Target sequence: MTHATPSIKLSTLQQIAPYLSMRGVSPLEFFRRYGISPQVFQYPDAWVPRATCFHIANEMAAVAQDPFAGATVGHLIEVRSLGAWGGLILGSTNLAQACAVAAIHTDLLHQGSDVRIVTEGRTTKLIQQFTGQHGADPKQVILGTLALLRKVPLMSGEPCAIRVHLQNPRERGDEALEEYLGPNLHMNAKHNMIEFDRELLDTPLQPARMTPGKSPRP
Starting binder sequence: MSDDLVWLYAILWYFYLYPEELKEKLKKDPELRKRVKKALEKHKDEVMNGIKEYREIYKELMKVVENA

Here is the predicted structure of the unmutated complex.
């Protein structure tokens, strides 16, 4: 393939329909407008062009009248529903391993999503960016990506120890983001990132039991 | 936002997409069946008075959890 467009795994969009339903918006009508048959969600490993996903997420926010909808949708995603990426995280024996596999394998979910782990002094930072062509405003997918990625250090059971930084400037009503990104939210930051005390990396985790066969769905 | 209601909408959407798969899971998993039934009962008015497409999906799923 000579000119692959960066793409996002369809399974990351799976919570848009229940979110829209909660907001009183028909997901069938919504997806039809963008040429996405609801039946494509029977193929969660399919890939959708990144620009299309960014556009859909922004339109979701508009029809729901929720400028922070991406964070809600990202929060609703269960790690176990994300195939191999989720399995590697849930199979981890400590938080350092969970964070490492989450960062190393972001391209299983989103081509061009980059997460760097930087441990300096007393803190560990998971620094997130989207490389390559965006094709549309990435705002809602950034919010969703950070809400999902935050779930990894939340496995520590220490939600107040986790700080989220967004490059976005402050805007009216953005305190609503604290519900999904936590109480230690910092806007207008240099990087989109998640930051926590490095000692959290030593947190032991109980790996999910290996279950042969199907991945769980709702 | 009610986490419980959003979860129910995820189940209803899943049932729309994979009706036979969910029926099989509900047969084999009594705790899931109980949770789905409880959510359906708790949120009946919200779902039946909301989006039109979910009315029939709700009724069919309720039959499944009552008969399993």

The target is the N-terminal domain of an AraC-type HTH transcriptional regulator from Pseudomonas, and the binder is a minibinder of 68 residues. Nothing here was tested in the laboratory: the structures are computed, and each effect on binding is a model's prediction.

The modelled site on the target is largely nonpolar. Target Pro18, Met22, Leu28, Phe31, Pro38, Phe41 and Leu76 supply most of that surface, with polar Ser21, Ser26 and Gln42 among them and charged Glu29 and Arg32 at hand. The binder lays its first helix over this surface, while Ile51, in a loop, and Glu53 and Tyr54, on helix 4, cover the stretch from Ser21 to Leu28. Each mutant below is built from the running best, at first the starting design, and replaces it only if it is predicted to bind better.

The first mutant makes one change, Y9F. Binder Tyr9, on helix 1, rests against target Pro18, Ser21 and Met22. Phenylalanine keeps the ring and drops the hydroxyl. What happens to binding?

Result: Y9F is predicted to impair binding, so the starting design stays the running best. The model gives no reliable placement for Phe9. Tyr9 made no hydrogen bond to the target, so the contacts do not explain the loss.

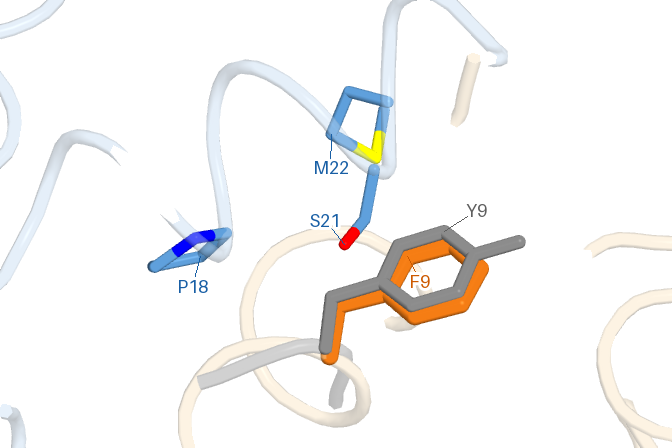
Close-up of Y9F, with the old side chain in gray, the new one in orange and target Pro18, Ser21 and Met22 in blue. These views use one predicted model apiece and draw its polar contacts as dashes; a bond that most other predictions lack is treated as absent in the text.

The next mutant pairs S2G with Y9M. Binder Ser2, in the loop before helix 1, only grazes target Met22; Tyr9 has the contacts just described. Can a flexible, nonpolar methionine stand in for the tyrosine?

Result: a large predicted loss, and neither change is kept. Again the model cannot place the new residues with confidence. Losing the aromatic ring at position 9 is a plausible cause, but the two changes were made together.

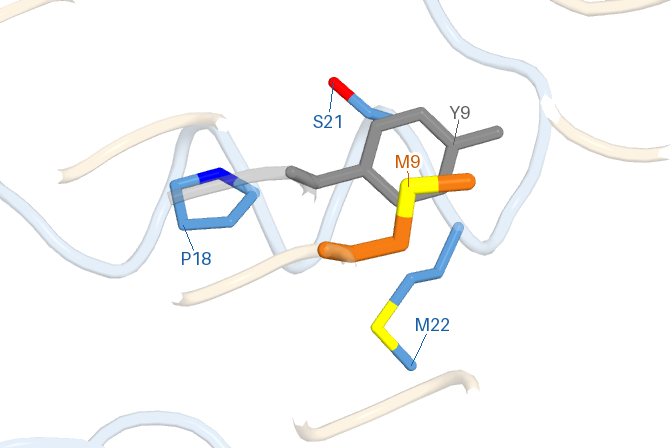
Close-up of Y9M beside target Pro18, Ser21 and Met22.

Now three changes are made at once: V6L, Y18R and I51N. Binder Val6 sits on helix 1 against target Met22 and Leu76. Tyr18, in the loop that follows, hydrogen-bonds through its side chain to the backbone of Phe41 and Gln42 and lies on Gln42. Ile51 covers Ser21, Gly24, Val25 and Ser26. How does the trio fare?

Result: the mutant is predicted to diminish binding, and the running best stands. No trustworthy pose comes out for the new side chains. Asparagine is polar where Ile51 offered a nonpolar surface, which may contribute, though nothing here separates the three.

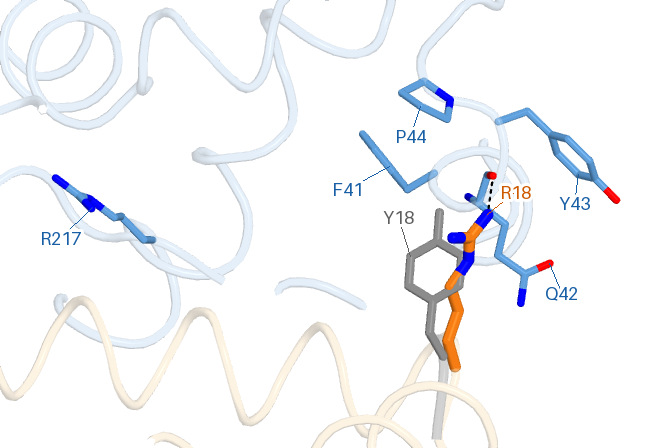
Close-up of Y18R with target Phe41, Gln42, Tyr43, Pro44 and Arg217.

The following mutant carries W13S, L17Q and E53D. Binder Trp13, on helix 1, spreads over target Ala17, Pro27, Leu28, Phe31 and Pro38. Leu17 lies on Pro38 and Phe41, and its backbone hydrogen-bonds to Gln42. Glu53 hydrogen-bonds to Ser26 and touches Leu28, with its charge uncomfortably near target Glu29. What do these smaller or more polar replacements do?

Result: binding is predicted to be greatly impaired, and all three changes are dropped. The interface is not modelled with any certainty. The likely reason is that two large nonpolar side chains give way to polar ones on a nonpolar surface, although E53D may share the blame.

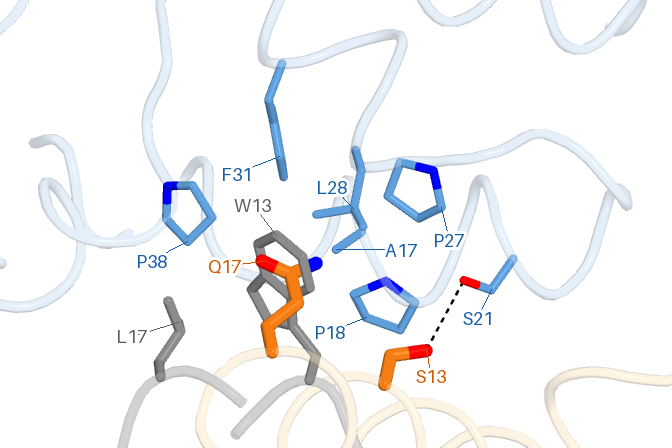
Close-up of W13S and L17Q with target Ala17, Pro18, Ser21, Pro27, Leu28, Phe31 and Pro38.

Next come V6W and E53V. Val6 still meets target Met22 and Leu76, and Glu53 still bonds to Ser26 beside Leu28 and Glu29. Does a much larger side chain at 6, with a nonpolar one at 53, help?

Result: it does not; the predicted loss is large, and the running best is unchanged. The model is unsure where either new residue goes. Valine cannot replace glutamate's hydrogen bond to Ser26, which may matter, but the bulk of Trp6 could be just as much at fault.

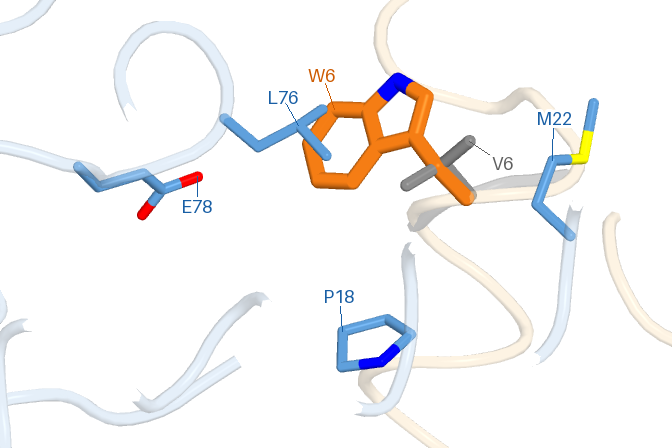
Close-up of V6W, laid onto the earlier design's pose, with target Pro18, Met22, Leu76 and Glu78.

Another triple follows: M1I, Y16G and E53N. Binder Met1 touches target Met22 and Thr72 from the loop before helix 1, Tyr16 covers Leu28 from helix 1, and Glu53 is as before. What is the effect?

Result: this mutant, too, is predicted to impair binding severely, and none of it is carried forward. Its contacts cannot be read reliably. Glycine leaves no side chain to cover Leu28, one likely contributor among three changes.

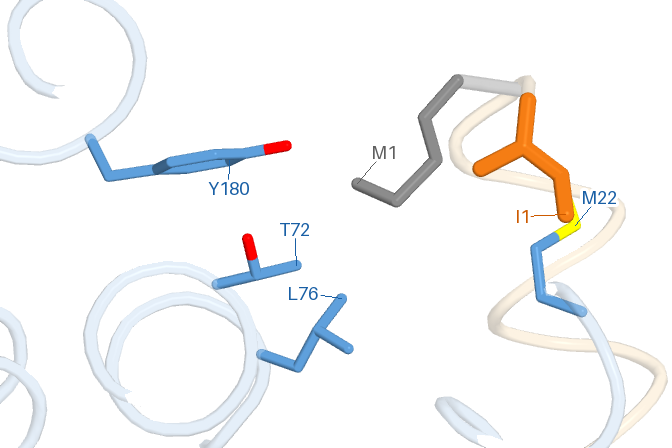
Close-up of M1I, laid onto the earlier design's pose, with target Met22, Thr72, Leu76 and Tyr180.

The next mutant has a single change, A10Q. Binder Ala10, on helix 1, touches target Pro18 and nothing else. Glutamine is longer and polar. Is that useful here?

Result: A10Q is predicted to boost binding by a large margin, and it becomes the running best. Gln10 keeps Pro18 and adds a hydrogen bond to target Gln15. Nearby, Trp13 gains Pro18, while Tyr14 loses Pro218 and Leu17 loses Pro38. The probable reason is that a polar side chain now meets a polar neighbor that alanine could not engage.

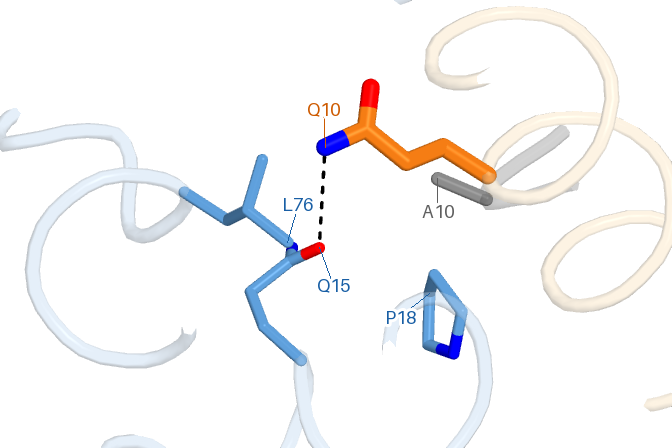
Close-up of A10Q with target Gln15, Pro18 and Leu76.

On that background, a mutant combines V6Y, E21L and Y54N. Val6 touches target Met22 and Leu76; Glu21, on helix 2, has no steady target contact; Tyr54, on helix 4, hydrogen-bonds to Ser21 and lies on Ser21 and Pro27. Does the set add anything?

Result: binding is predicted to be about the same, so the running best is kept. Tyr6 does reach more of the target, hydrogen-bonding to Gln15 and touching Pro18 and Tyr19 as well as the old partners. Asn54 holds the bond to Ser21 but gives up the packing, and Ile11 loses Pro218. Gains and losses may simply offset each other.

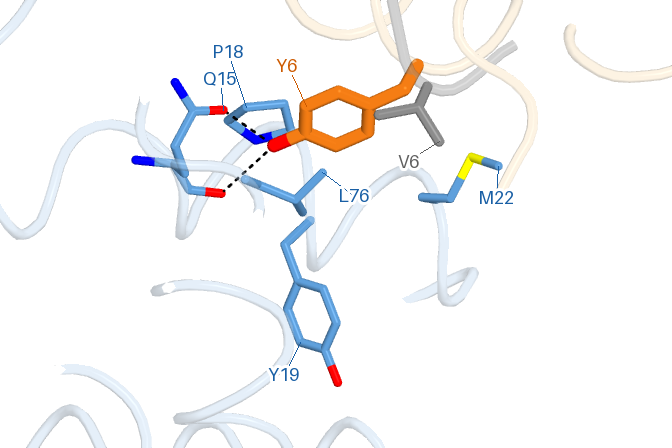
Close-up of V6Y with target Gln15, Pro18, Tyr19, Met22 and Leu76.

W13M is made alone. In the running best, Trp13 lies against target Ala17, Pro18, Pro27, Leu28, Phe31 and Phe41. Methionine is also nonpolar, but slimmer and without a ring. Is it enough?

Result: a large predicted loss, and the tryptophan stays. The model finds no dependable position for Met13. Since the replacement is itself nonpolar, the size and aromatic character of tryptophan probably matter here.

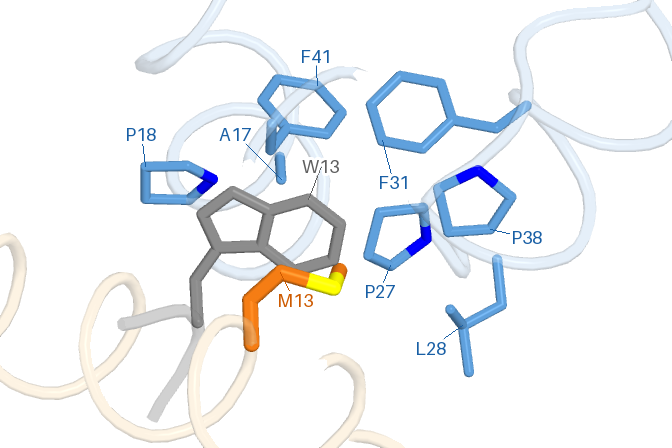
Close-up of W13M with target Ala17, Pro18, Pro27, Leu28, Phe31, Pro38 and Phe41.

The next pair, G50R and K52P, flanks Ile51. Binder Gly50 ends helix 3 and Lys52 begins helix 4; neither has a steady contact with the target. Can changes at such quiet positions matter?

Result: together they are predicted to improve binding, and both join the running best. Arg50 now hydrogen-bonds through its side chain to the backbone of target Met22, whereas Pro52 still touches nothing steadily. The new bond is the likelier source of the gain, but the pair was never split.

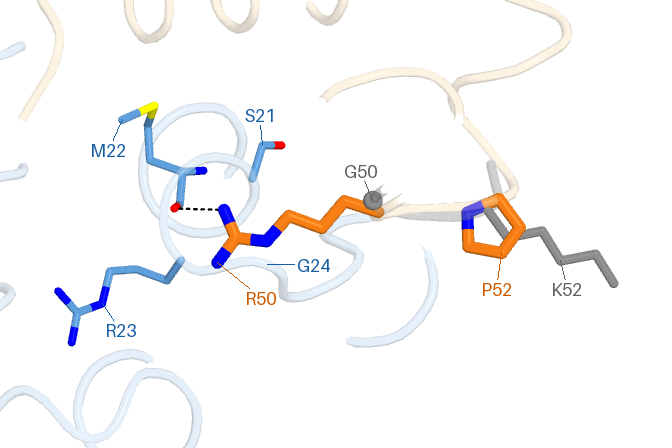
Close-up of G50R and K52P with target Ser21, Met22, Arg23 and Gly24.

Three changes on helix 1 come next: V6L, Y9F and L17V. Val6 touches target Met22 and Leu76, Tyr9 touches Pro18, Ser21 and Met22, and Leu17 touches Phe41 and Gln42 while its backbone bonds to Gln42. Two of these changes have appeared before, on the starting design. What happens on this background?

Result: a predicted gain, and all three are carried forward. Leu6 adds Pro18, Phe9 keeps every partner of Tyr9, and Val17 adds Pro38 with its backbone bond intact. Elsewhere Glu53 forms a salt bridge with Arg32, while Tyr16 and Tyr54 lose hydrogen bonds to Gln39 and Ser21. Fuller nonpolar contact may be the reason, but no single change can claim the credit.

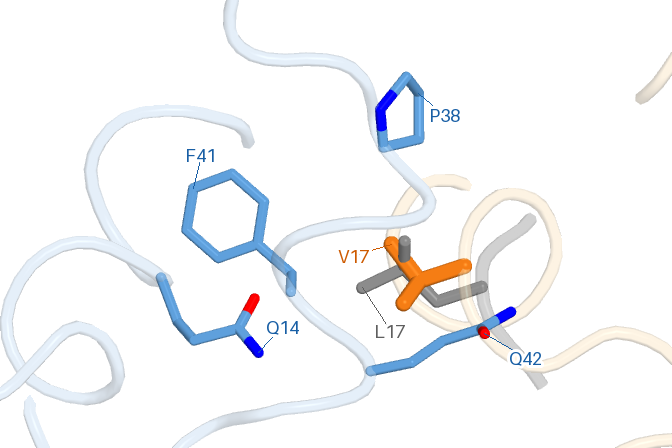
Close-up of L17V with target Gln14, Pro38, Phe41 and Gln42.

Y14A and I51V are then tried together. Binder Tyr14, on helix 1, touches target Pro216 and Pro218; Ile51 covers Ser21, Gly24, Val25, Ser26 and Pro27. How much does trimming both side chains cost?

Result: almost nothing, since binding is predicted to be about the same; the running best remains. Ala14 only brushes Pro218, and Val51 keeps Ser21, Ser26 and Pro27. Valine is still nonpolar, which may be why position 51 copes.

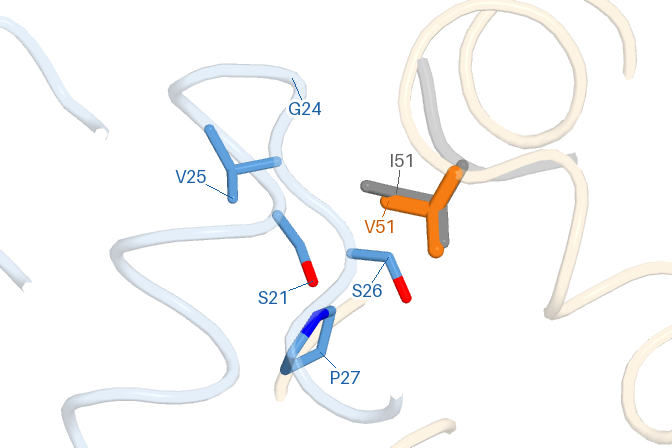
Close-up of I51V with target Ser21, Gly24, Val25, Ser26 and Pro27.

A related mutant has Y14L, I51T and Y54S. Tyr14 and Ile51 have the contacts just given, and Tyr54 lies on target Leu28. Does this trio do as well?

Result: no, it is predicted to diminish binding strongly, and it is set aside. Leu14 and Ser54 have no steady target contact, Thr51 keeps only Gly24 and Ser26, and Glu53 loses its salt bridge with Arg32. Less nonpolar cover is a reasonable explanation, shared among three changes.

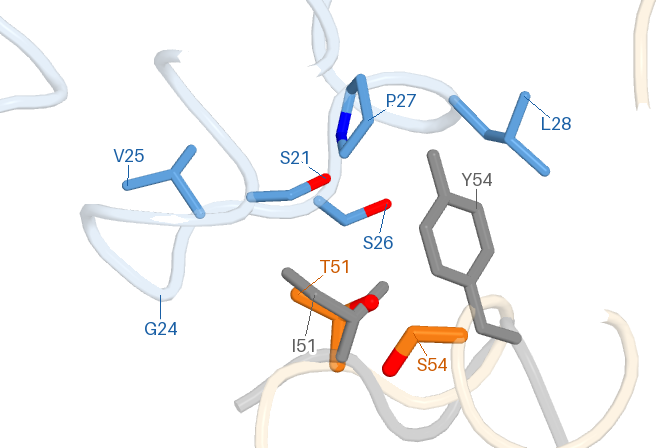
Close-up of I51T and Y54S with target Ser21, Gly24, Val25, Ser26, Pro27 and Leu28.

The next mutant combines L5A, L6I and I51A. Binder Leu5 touches target Met22, Leu6 touches Pro18, Met22 and Leu76, and Ile51 is as before. What follows?

Result: a large predicted loss; the running best keeps its leucines and isoleucine. Ala5 has no steady contact, Ile6 retains only Met22, and Ala51 barely reaches Ser21. Alanine is probably too small to fill the space at 5 or 51, though the shares cannot be told apart.

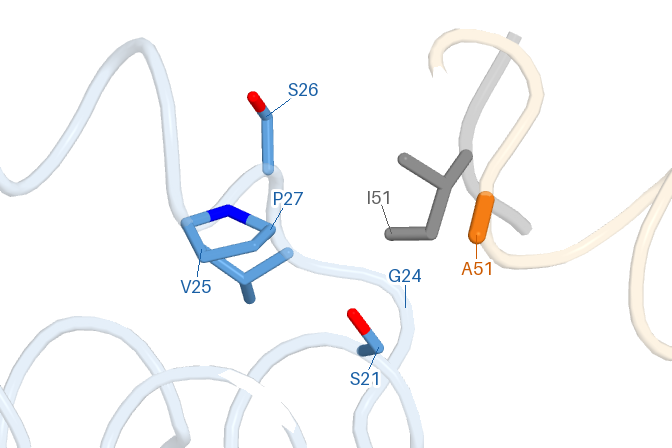
Close-up of I51A with target Ser21, Gly24, Val25, Ser26 and Pro27.

S2N stands alone. Ser2 has only a faint contact with target Met22. Does a larger polar side chain change that?

Result: binding is predicted to be essentially unchanged, and serine is retained. Asn2 touches Met22 just as faintly, which fits a position at the margin of the interface.

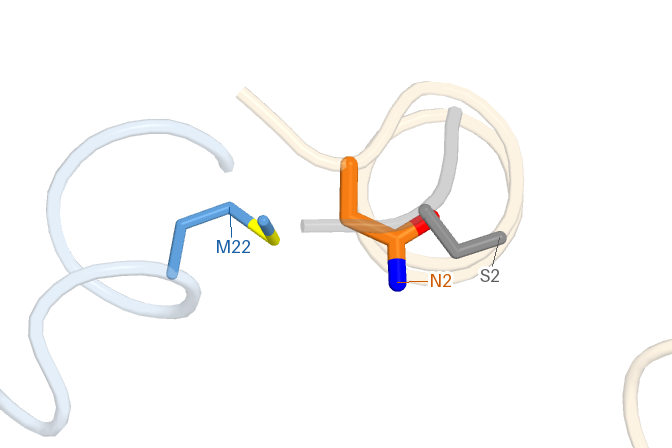
Close-up of S2N with target Met22.

Q10R is next, joined by I51A. Gln10 hydrogen-bonds to target Gln15 and lies on Pro18; Ile51 has its usual partners. Does a positive charge at 10 pay off?

Result: the mutant is predicted to impair binding badly, and Gln10 and Ile51 stay. Yet Arg10 keeps both old contacts, adds a hydrogen bond to the backbone of Leu76 and forms a salt bridge with Glu78. Ala51, however, loses all steady contact, and the whole pose shifts. The lost nonpolar cover at 51 is a likely factor, but Q10R is not cleared.

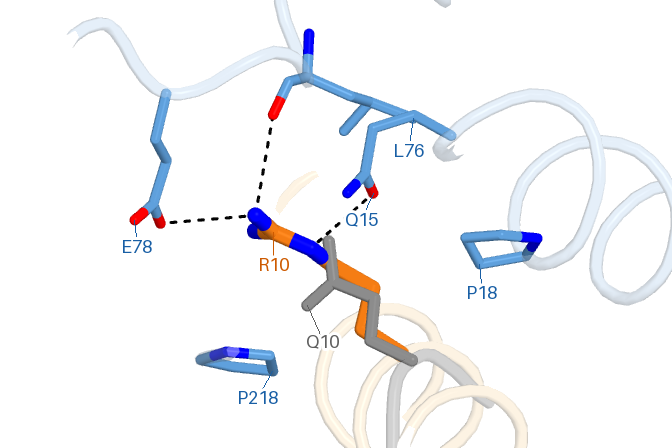
Close-up of Q10R with target Gln15, Pro18, Leu76, Glu78 and Pro218.

Then come Y18F and E53H. Tyr18 hydrogen-bonds to the backbone of target Phe41 and touches Gln42 and Ser215. Glu53 bonds to Ser26, touches Leu28 and Glu29, and has its salt bridge with Arg32. What do these two changes do?

Result: a large predicted loss, so both originals remain. Phe18 keeps Gln42 but not the bond to Phe41. His53 bonds to Ser26 and Glu29, but the salt bridge is gone. Losing polar and charged partners at both positions may explain the result, in proportions unknown.

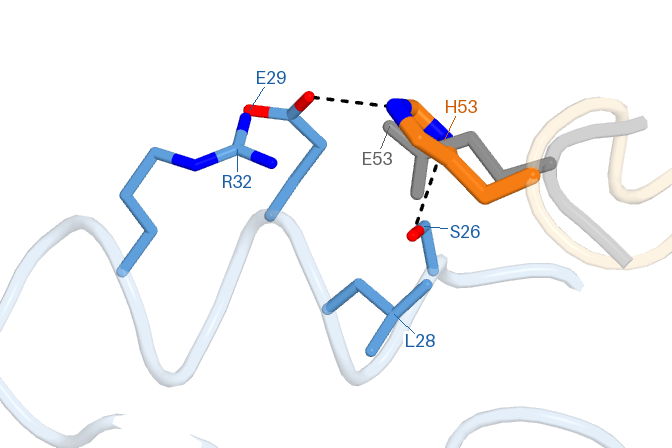
Close-up of E53H with target Ser26, Leu28, Glu29 and Arg32.

One more single change is V17I. Val17 touches target Pro38, Phe41 and Gln42, and its backbone bonds to Gln42. Does one extra carbon help?

Result: there is no clear predicted difference, and valine stays. Ile17 makes the same contacts, backbone bond included, while Tyr14 loses Pro218 and Tyr18 loses Ser215. Two similar nonpolar side chains seem to serve equally well.

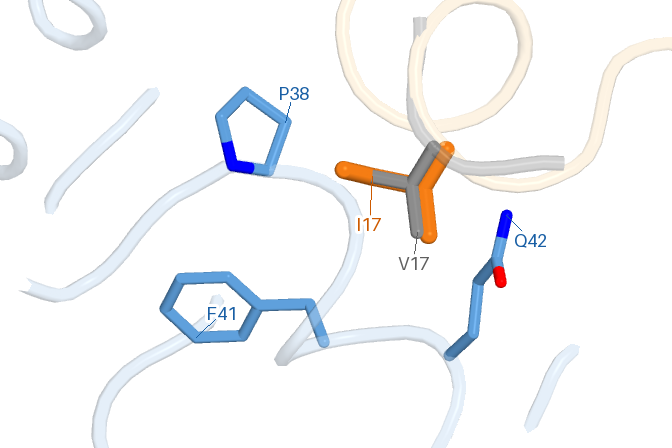
Close-up of V17I with target Pro38, Phe41 and Gln42.

The overall best is therefore the mutant that brought in V6L, Y9F and L17V, on top of A10Q, G50R and K52P. It is predicted to bind far better than the starting design.

Final binder sequence: MSDDLLWLFQILWYFYVYPEELKEKLKKDPELRKRVKKALEKHKDEVMNRIPEYREIYKELMKVVENA

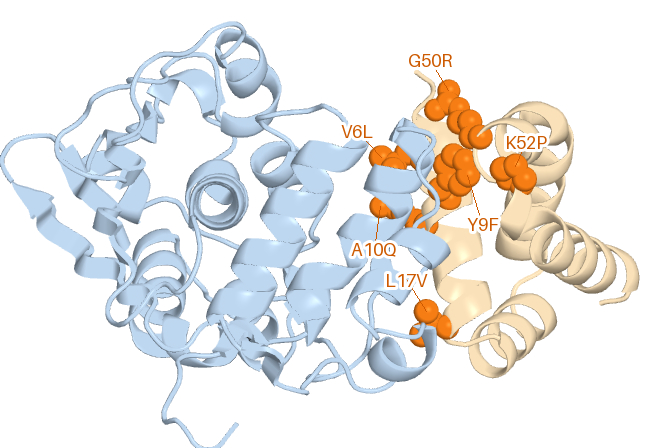
The whole final complex, with the target in pale blue, the binder in pale orange and the side chains that differ from the start as orange spheres.

What, then, does this target want from a binder? The predictions favor a nonpolar helix laid over Pro18, Met22, Leu28, Phe31, Pro38 and Phe41. Position 13 should be a large aromatic: even methionine, tried alone, is predicted to cost a great deal. Position 17 suits a nonpolar side chain, with valine and isoleucine about equal. Leucine at 6 belongs to the best design, but was never tested alone. Position 9 is less settled, because phenylalanine lost alone on the starting design and was later part of a gain.

The clearest polar lesson is at position 10, where glutamine reaches Gln15 and is predicted to help greatly by itself. Arginine at 50, bonded to the backbone of Met22, is favored together with proline at 52. Position 51 seems to need a nonpolar side chain of fair size: valine came through in a neutral pair, while asparagine, threonine and alanine appeared only in losing mutants. Glutamate at 53 looks worth keeping for Ser26 and Arg32, since every mutant that replaced it lost, though always with other changes present. The same caution applies to Tyr18.

What to avoid is polar or undersized side chains over the nonpolar surface, above all at 13. Counting contacts is also a poor guide: tyrosine at 6 and arginine at 10 both reached more of the target, and neither mutant was predicted to bind better.